# Fitting a helical minibinder to KhpB

A binder at this site on KhpB, an RNA-binding protein from unclassified Eubacteriales, faces a mixed surface. It must cover nonpolar side chains on the target's helices while accommodating nearby polar and charged groups, which are costly to pull out of water without a partner.

Target sequence (possibly a single domain): MKYVIKEARNVNEAVSLALKELKTTIDKVDVKILNEGSTGFLGLFGKKDATVKVYPKFDAISSIETLVSSYLKSMTVNSKVEVIKQSDSHVLVDIKDDGLGYLIGKHGNTLNALEHLVNLAINRQSPYHLYITLNVGNYLQTRRETLQRLAQNIAVKVKQTKTTYIFEPMKSQERKIIHAALQNTKNIKTSSIGEEPDRKVAVEYVES

Starting binder sequence: SKDKEIKRALKIFFGLFKIAFEEFLEDLKDVLDDDDDDDDDDSSEKDRKLKKIFKKFKKILKEIFKSFKERLKDIEDDDD

Modelled complex:
Amino acid sequence: MKYVIKEARNVNEAVSLALKELKTTIDKVDVKILNEGSTGFLGLFGKKDATVKVYPKFDAISSIETLVSSYLKSMTVNSKVEVIKQSDSHVLVDIKDDGLGYLIGKHGNTLNALEHLVNLAINRQSPYHLYITLNVGNYLQTRRETLQRLAQNIAVKVKQTKTTYIFEPMKSQERKIIHAALQNTKNIKTSSIGEEPDRKVAVEYVES
Amino acid sequence: SKDKEIKRALKIFFGLFKIAFEEFLEDLKDVLDDDDDDDDDDSSEKDRKLKKIFKKFKKILKEIFKSFKERLKDIEDDDD
């Protein structure tokens, strides 16, 4: 990720310093003002510097589309892709083609490996961190339903045995699905334990 | 046929491997290009960066091999 943070007497001066360091022009960057600064009383007391964050403009949608299409071609997969911005930092890539089950695999490992590589390559180029999720057909919906069902089955077992169950490590999005599925379940408490990439959900029995 | 599915699995595996290897080379290039003669940086920081790059590459290779192995297992399990 590439950006600069500059402080100066005013916003314009701070931006000028940033453009010099980035070796670029104002029309090729985005500017975020962190602190506008002030001149203070009589221009002498209480002066505060302006602080700005400046980073190159980055066409995330186009870059992601081009990269994913190139990767699919390298894998001898001829598919159309649709890139959907879900938020300022989250992008969904929908790979359009029936019969691409071989790209997902039974446990989604091929798609997960591809997703990992896409995130690595895009975040090398991007001035800010992006979270890119890949989908083929109804895979993400099916995965959600599977996790919801598994969570309910585990909650039943935890209630019966009154012993804590610990899931295998999983992605933050998948952990959120389990937490949501069980948030209103009597006698069950869920928590996330550990650190990435080993962060996992624990399902505990509670008396209340 | 199983032969066609195995060939497709191999194409996917080698495609993923090529992509991962190219990212690994880019990471190495970034560290080695920062080795300026005028640089006072500690050589142990360069070693730490290299270890991180190799660990990242090893992790993604594990994912790629896992996906390939599971695909072959799925092909073998397809009786229809």

The 80-residue minibinder meets the target with two helices. Every structure and outcome here is computed, and no binding has been measured. Each candidate carries substitutions in the parent sequence, meaning the best binder so far, and is compared with it. Substituted residues always belong to the binder, and the residues they contact to the target.

## Candidate 1: L16F+R71G

In helix 1, L16 packs against the target's nonpolar M75, L114 and L117, while R71 in helix 2 only grazes Y102. The model suggests that L16F+R71G loosens binding greatly, and the pair is dropped.

No reliable pose emerges. A rigid phenyl ring may fit poorly, or glycine may weaken helix 2, but the effects cannot be separated.

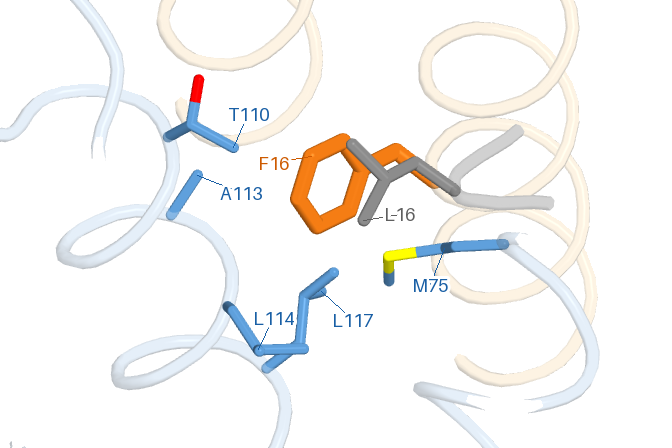
L16F near target M75, L114 and L117, with the old side chain gray, the new one orange and target residues blue. Only one of the repeated predictions is pictured each time, with dashes for its possible hydrogen bonds; the description keeps to bonds found in a majority of the models.

## Candidate 2: I12M+L16V

I12 rests on target M75 and Y102, beside the patch that L16 covers. With the parent sequence as the baseline, I12M+L16V sharply lowers predicted affinity and is discarded.

The model cannot place this binder with confidence. Valine may be too short to fill leucine's space, although the flexible methionine could also contribute.

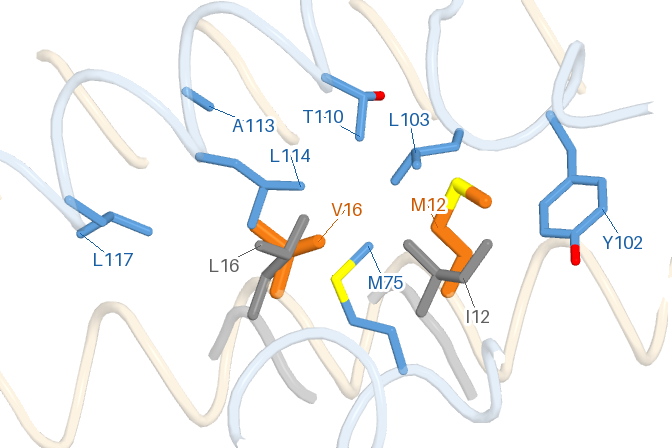
I12M and L16V among target M75, Y102, L114 and L117.

## Candidate 3: G15V

G15, in helix 1, has no side chain and hardly reaches target S74 and M75. G15V gives a better binder in the prediction and becomes the parent sequence.

Valine packs against both residues, while binder K11 loses its packing on T76. The gain belongs to this substitution alone, probably because it fills a gap with nonpolar surface.

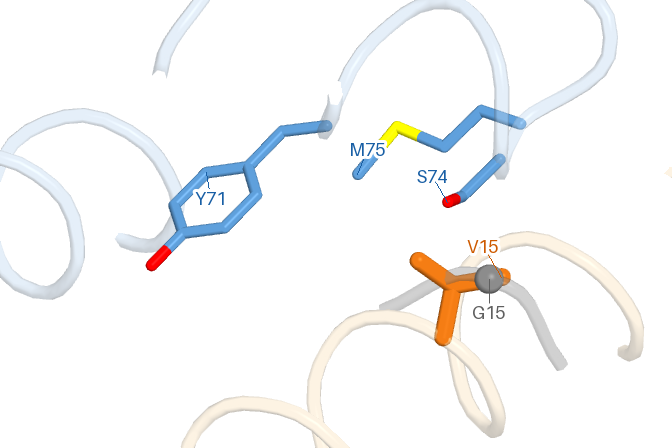
G15V beside target Y71, S74 and M75.

## Candidate 4: I64N

I64, in helix 2, makes only glancing contact with target A113 and L117. The modeled complex suggests that I64N binds far more loosely, so isoleucine stays.

Asparagine brushes only A113. Binder E23 gains contact with L120, but K56 leaves L120, I60 leaves L117 and E63 loses its hydrogen bond to H116. A polar amide in nonpolar surroundings may unsettle the whole helix, so even a lightly touching residue can matter.

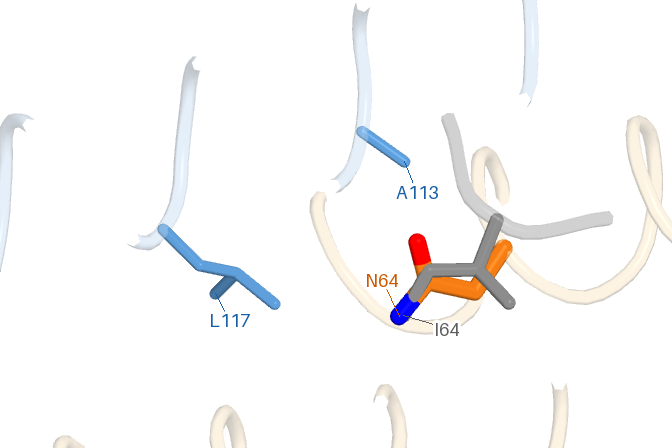
I64N near target A113 and L117.

## Candidate 5: E70Q

E70, farther along helix 2, lies against target H107. E70Q keeps predicted affinity near baseline and is not adopted.

Glutamine lies against K106 instead, while binder K66 and D74 lose their contacts with N109 and K106, respectively. The negative charge at position 70 appears dispensable.

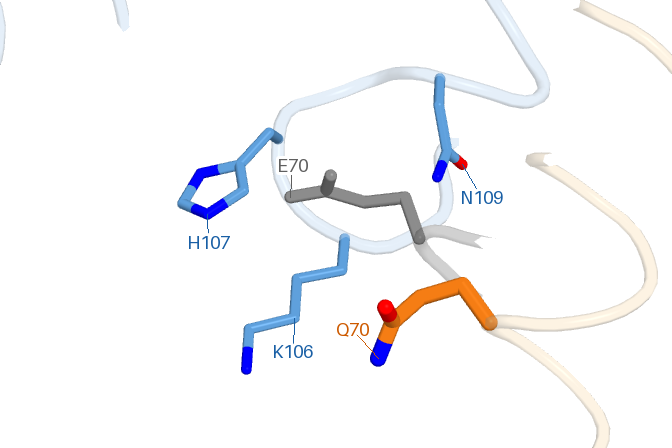
E70Q beside target K106, H107 and N109.

## Candidate 6: L16V+S67L

L16 covers the nonpolar patch, and S67 in helix 2 packs against target N109 and T110, hydrogen bonding to the latter. L16V+S67L is predicted to be a much worse binder and is set aside.

There is no dependable pose to inspect. L16V has now featured in two large losses, which casts suspicion on it, but leucine could also crowd the space serine occupied.

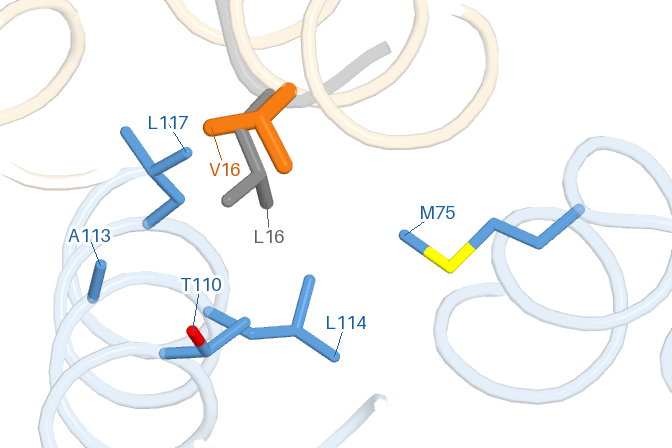
L16V near target M75, L114 and L117.

## Candidate 7: K66R+S67A

K66 touches target N109, next to S67 and its hydrogen bond to T110. The model suggests that K66R+S67A tightens binding, and both substitutions enter the parent sequence.

R66 reaches the target's loops, packing on P169, hydrogen bonding to the backbone of P197 and forming a salt bridge with D198. A67 stays against N109 and T110 without the hydrogen bond. Binder E63 gains contact with P197, while D74 leaves K106. Arginine's broad guanidinium group can serve several partners and alanine favors helices, so either may help.

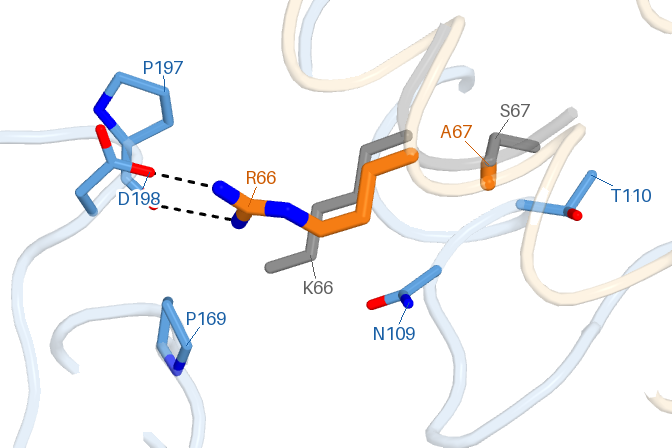
K66R and S67A with target N109, T110, P169, P197 and D198.

## Candidate 8: E26L+E63R

E26, in helix 1, lies against target R124. E63 hydrogen bonds to H116 and packs against it and P197. Relative to the parent sequence, E26L+E63R raises predicted affinity, and both are carried forward.

L26 still packs on R124. R63 keeps the packing of the old glutamate, gives up its hydrogen bond and forms a salt bridge with E196. Nearby, binder I60 shifts from H116 and L117 to L120. Replacing a negative charge with a positive one beside an acidic loop is a plausible benefit, though leucine may share the credit.

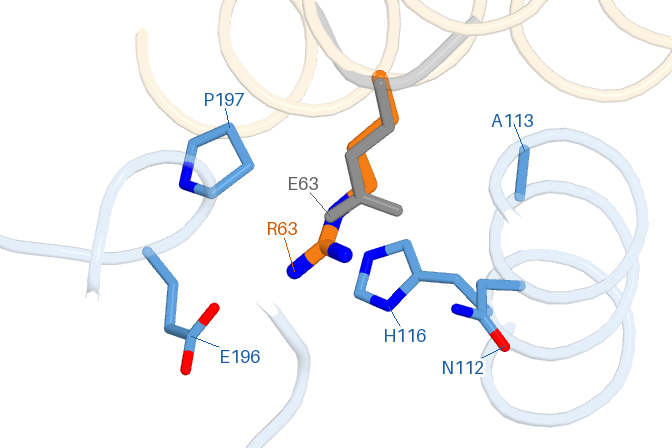
E63R near target H116, E196 and P197.

## Candidate 9: K55H

K55, in helix 2, is only marginally in contact with target E195. K55H brings no appreciable change in predicted binding, and lysine is retained.

Histidine finds no lasting partner. There was probably little interaction here to lose.

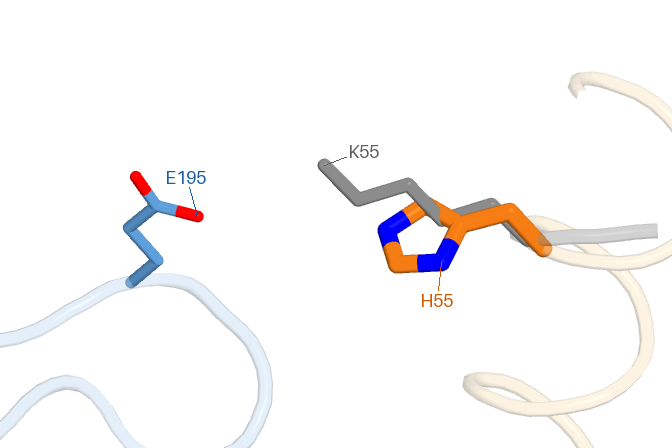
K55H near target E195.

## Candidate 10: D30N+I60V

D30, in helix 1, forms a salt bridge with target R124, and I60 packs against L120. The modeled complex suggests that D30N+I60V leaves binding about the same, so the parent sequence stands.

N30 only skims R124, and the shorter V60 lightly touches H116, L117 and L120. The lost salt bridge may matter little because binder E23 and D27 also pair with R124.

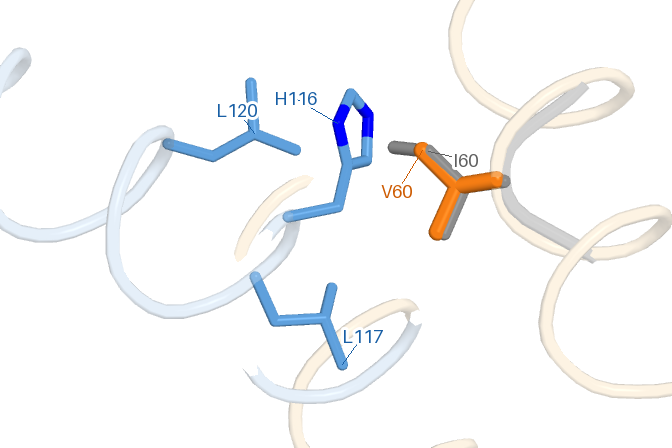
I60V beside target H116, L117 and L120.

## Candidate 11: L16W+L26V

L16 sits on target M75, L114 and L117, and L26 on R124. Against the parent baseline, L16W+L26V lowers predicted affinity steeply and is rejected.

Tryptophan keeps leucine's partners and adds T110 and A113, while V26 still meets R124. Helix 2 gains some contacts, but binder K11 and V15 lose M75, and E23 loses L120. The bulky indole may pry helix 1 out of position, though valine's weaker helix preference could contribute. Touching more residues need not mean fitting better.

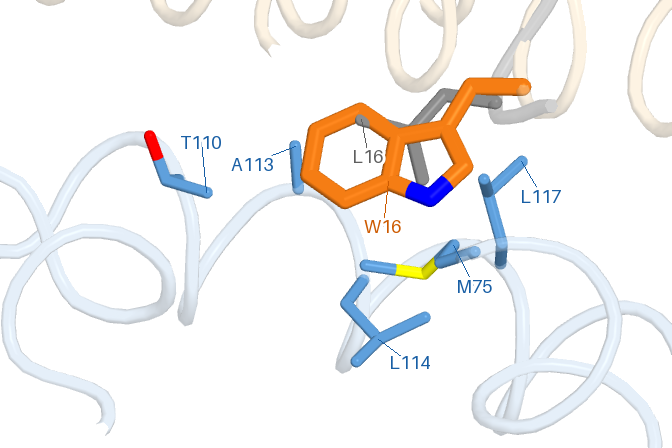
L16W among target M75, T110, A113, L114 and L117.

## Candidate 12: L16Y+K59S

Besides replacing L16 on the nonpolar patch, this candidate removes K59, which forms a salt bridge with target E195 and packs on P197. L16Y+K59S shows essentially no change in computed binding and is not kept.

Tyrosine touches the same residues as tryptophan did and also hydrogen bonds to the backbone of T110. S59 only brushes E196 and P197. Size alone therefore cannot explain the results at position 16. The anchored hydroxyl may help the ring fit, and a gain there could mask a loss at 59.

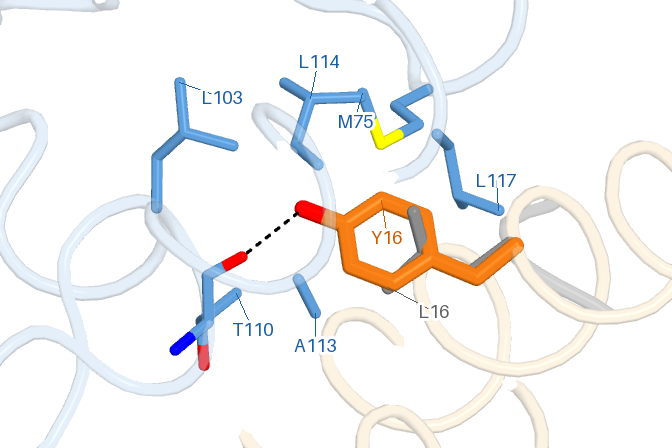
L16Y among target M75, T110, A113, L114 and L117.

## Candidate 13: R66Q+R71Q

R66 engages target P169, P197 and D198, while R71 now packs against Y102. The model suggests that R66Q+R71Q loosens binding, so both arginines stay.

Q66 loses the loop contacts and merely grazes N109, whereas Q71 hydrogen bonds to the backbone of Y102. Losing reach and charge at 66 is the likelier cause, although it is not isolated.

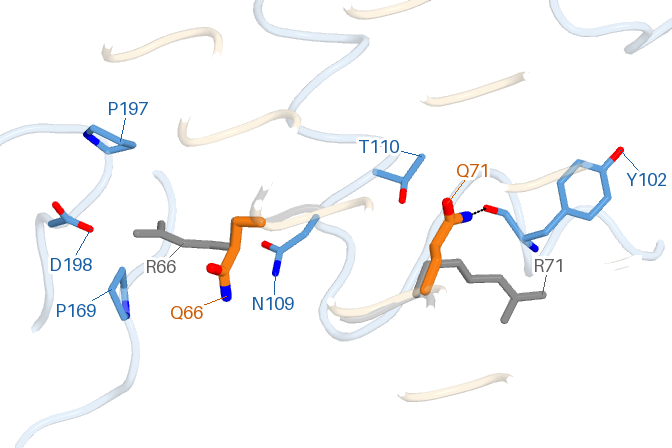
R66Q and R71Q with target Y102, N109, P169, P197 and D198.

## Candidate 14: L26E+A67L

L26 lies on target R124, and A67 fits against N109 and T110. Compared with the parent sequence, L26E+A67L lowers predicted affinity and goes no further.

The restored glutamate still packs on R124, but L67 touches only N109. Binder L16 also loses M75, and I60 loses L120. Leucine at 67 may hold the binder away from the target, consistent with candidate 6, but the reversal at 26 could be responsible too.

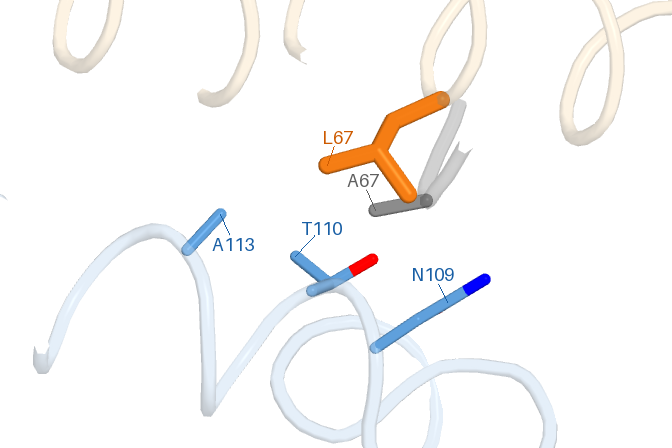
A67L near target N109, T110 and A113.

## Candidate 15: E5A+R8K

Near the start of helix 1, E5 just reaches target Y102 and R8 packs against it. For E5A+R8K, the prediction is no real change in binding, and the parent sequence is kept.

A5 makes no persistent contact. K8 stays on Y102 and adds hydrogen bonds to the backbones of M75 and T76. Such bonds at the interface's edge may do little more than replace bonds to water.

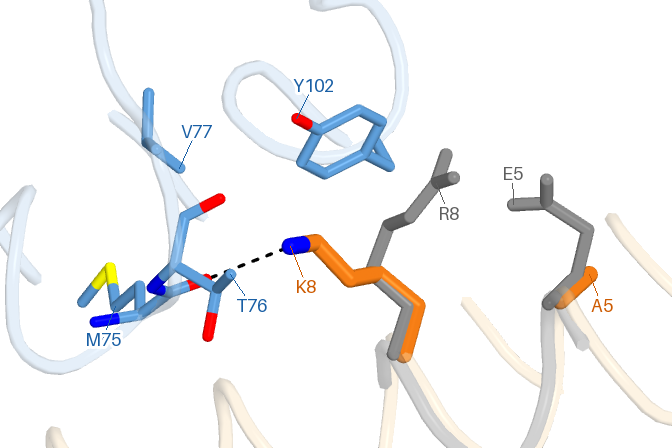
E5A and R8K near target M75, T76 and Y102.

## Candidate 16: E23L

E23, in helix 1, packs on target L120 and A121 and meets R124 through a salt bridge and a backbone hydrogen bond. The modeled complex suggests that E23L binds about as well, and it is not carried forward.

Leucine retains only the A121 contact. Elsewhere, binder E70 gains a salt bridge with K106, and K56 moves away from the like-charged R124. These shifts may compensate, or the remaining acids around R124 may suffice.

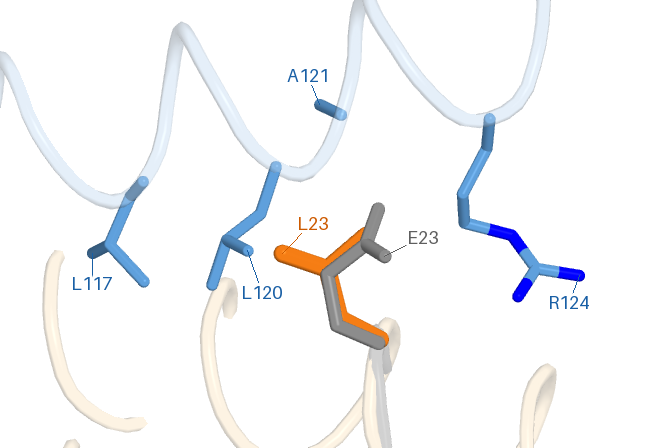
E23L beside target L120, A121 and R124.

## Candidate 17: L16R+D74S

L16 packs on target M75, L114 and L117, and D74 in helix 2 lies against K106. With the parent sequence as the baseline, L16R+D74S greatly lowers predicted affinity and is dropped.

The model finds no convincing pose. Burying a charge among nonpolar side chains is the likely problem, particularly since D74's contact has come and gone in other candidates, but neither substitution is tested alone.

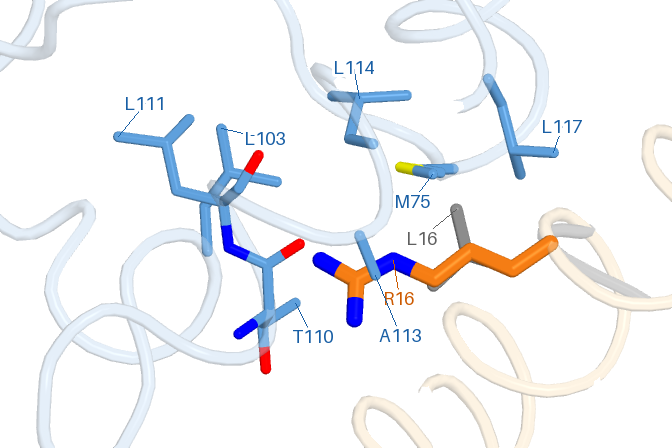
L16R, laid onto the earlier design's pose, near target M75, L114 and L117.

## Candidate 18: R63N+R66E

R63 packs on target H116 and P197 and pairs with E196, while R66 touches P169 and bonds to P197 and D198. R63N+R66E yields a worse binder in the model, and both arginines remain.

N63 has no stable partner, and E66 only grazes N109. Binder K62 also leaves P197. Asparagine is short and neutral, and the acidic loop probably repels glutamate, so both may contribute.

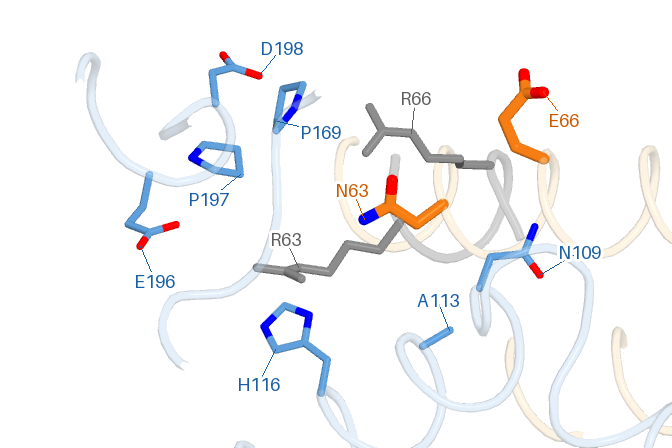
R63N and R66E near target H116, P169, E196, P197 and D198.

## The resulting design

The best design is candidate 8, which carries G15V+E26L+E63R+K66R+S67A relative to the start. It is predicted to bind far better than the starting sequence, with a confidently modeled interface.

Final sequence: SKDKEIKRALKIFFVLFKIAFEEFLLDLKDVLDDDDDDDDDDSSEKDRKLKKIFKKFKKILKRIFRAFKERLKDIEDDDD

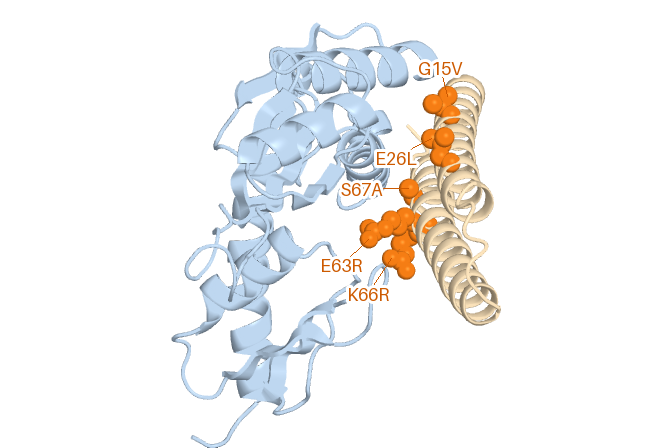
The final complex, with the target pale blue, the binder pale orange and side chains that differ from the start as orange spheres.

## What this target wants

The predictions favor a close nonpolar fit from binder I12, V15, L16 and I19 over target Y71, M75, Y102, L114 and L117. Valine in place of glycine at 15 is the one isolated gain, and polar asparagine in place of I64 is the one isolated large loss. Leucine is the best-supported choice at 16, with tyrosine a possible alternative. Phenylalanine, valine, tryptophan and arginine there all accompany large predicted losses, though always with a second substitution.

On helix 2, the predictions favor long, positive side chains facing the acidic loop from target E195 to D198, especially arginines at 63 and 66, supported by K59 and K62. Neutral or acidic replacements for those arginines are best avoided. Position 67 appears to suit a small residue such as alanine against target N109 and T110, rather than leucine.

Around target R124, the favored design has leucine at 26 and acids at 23, 27 and 30, although the salt bridge from either 23 or 30 appears expendable. Binder positions 5, 8, 55 and 70 tolerate the substitutions tried, with no predicted gain.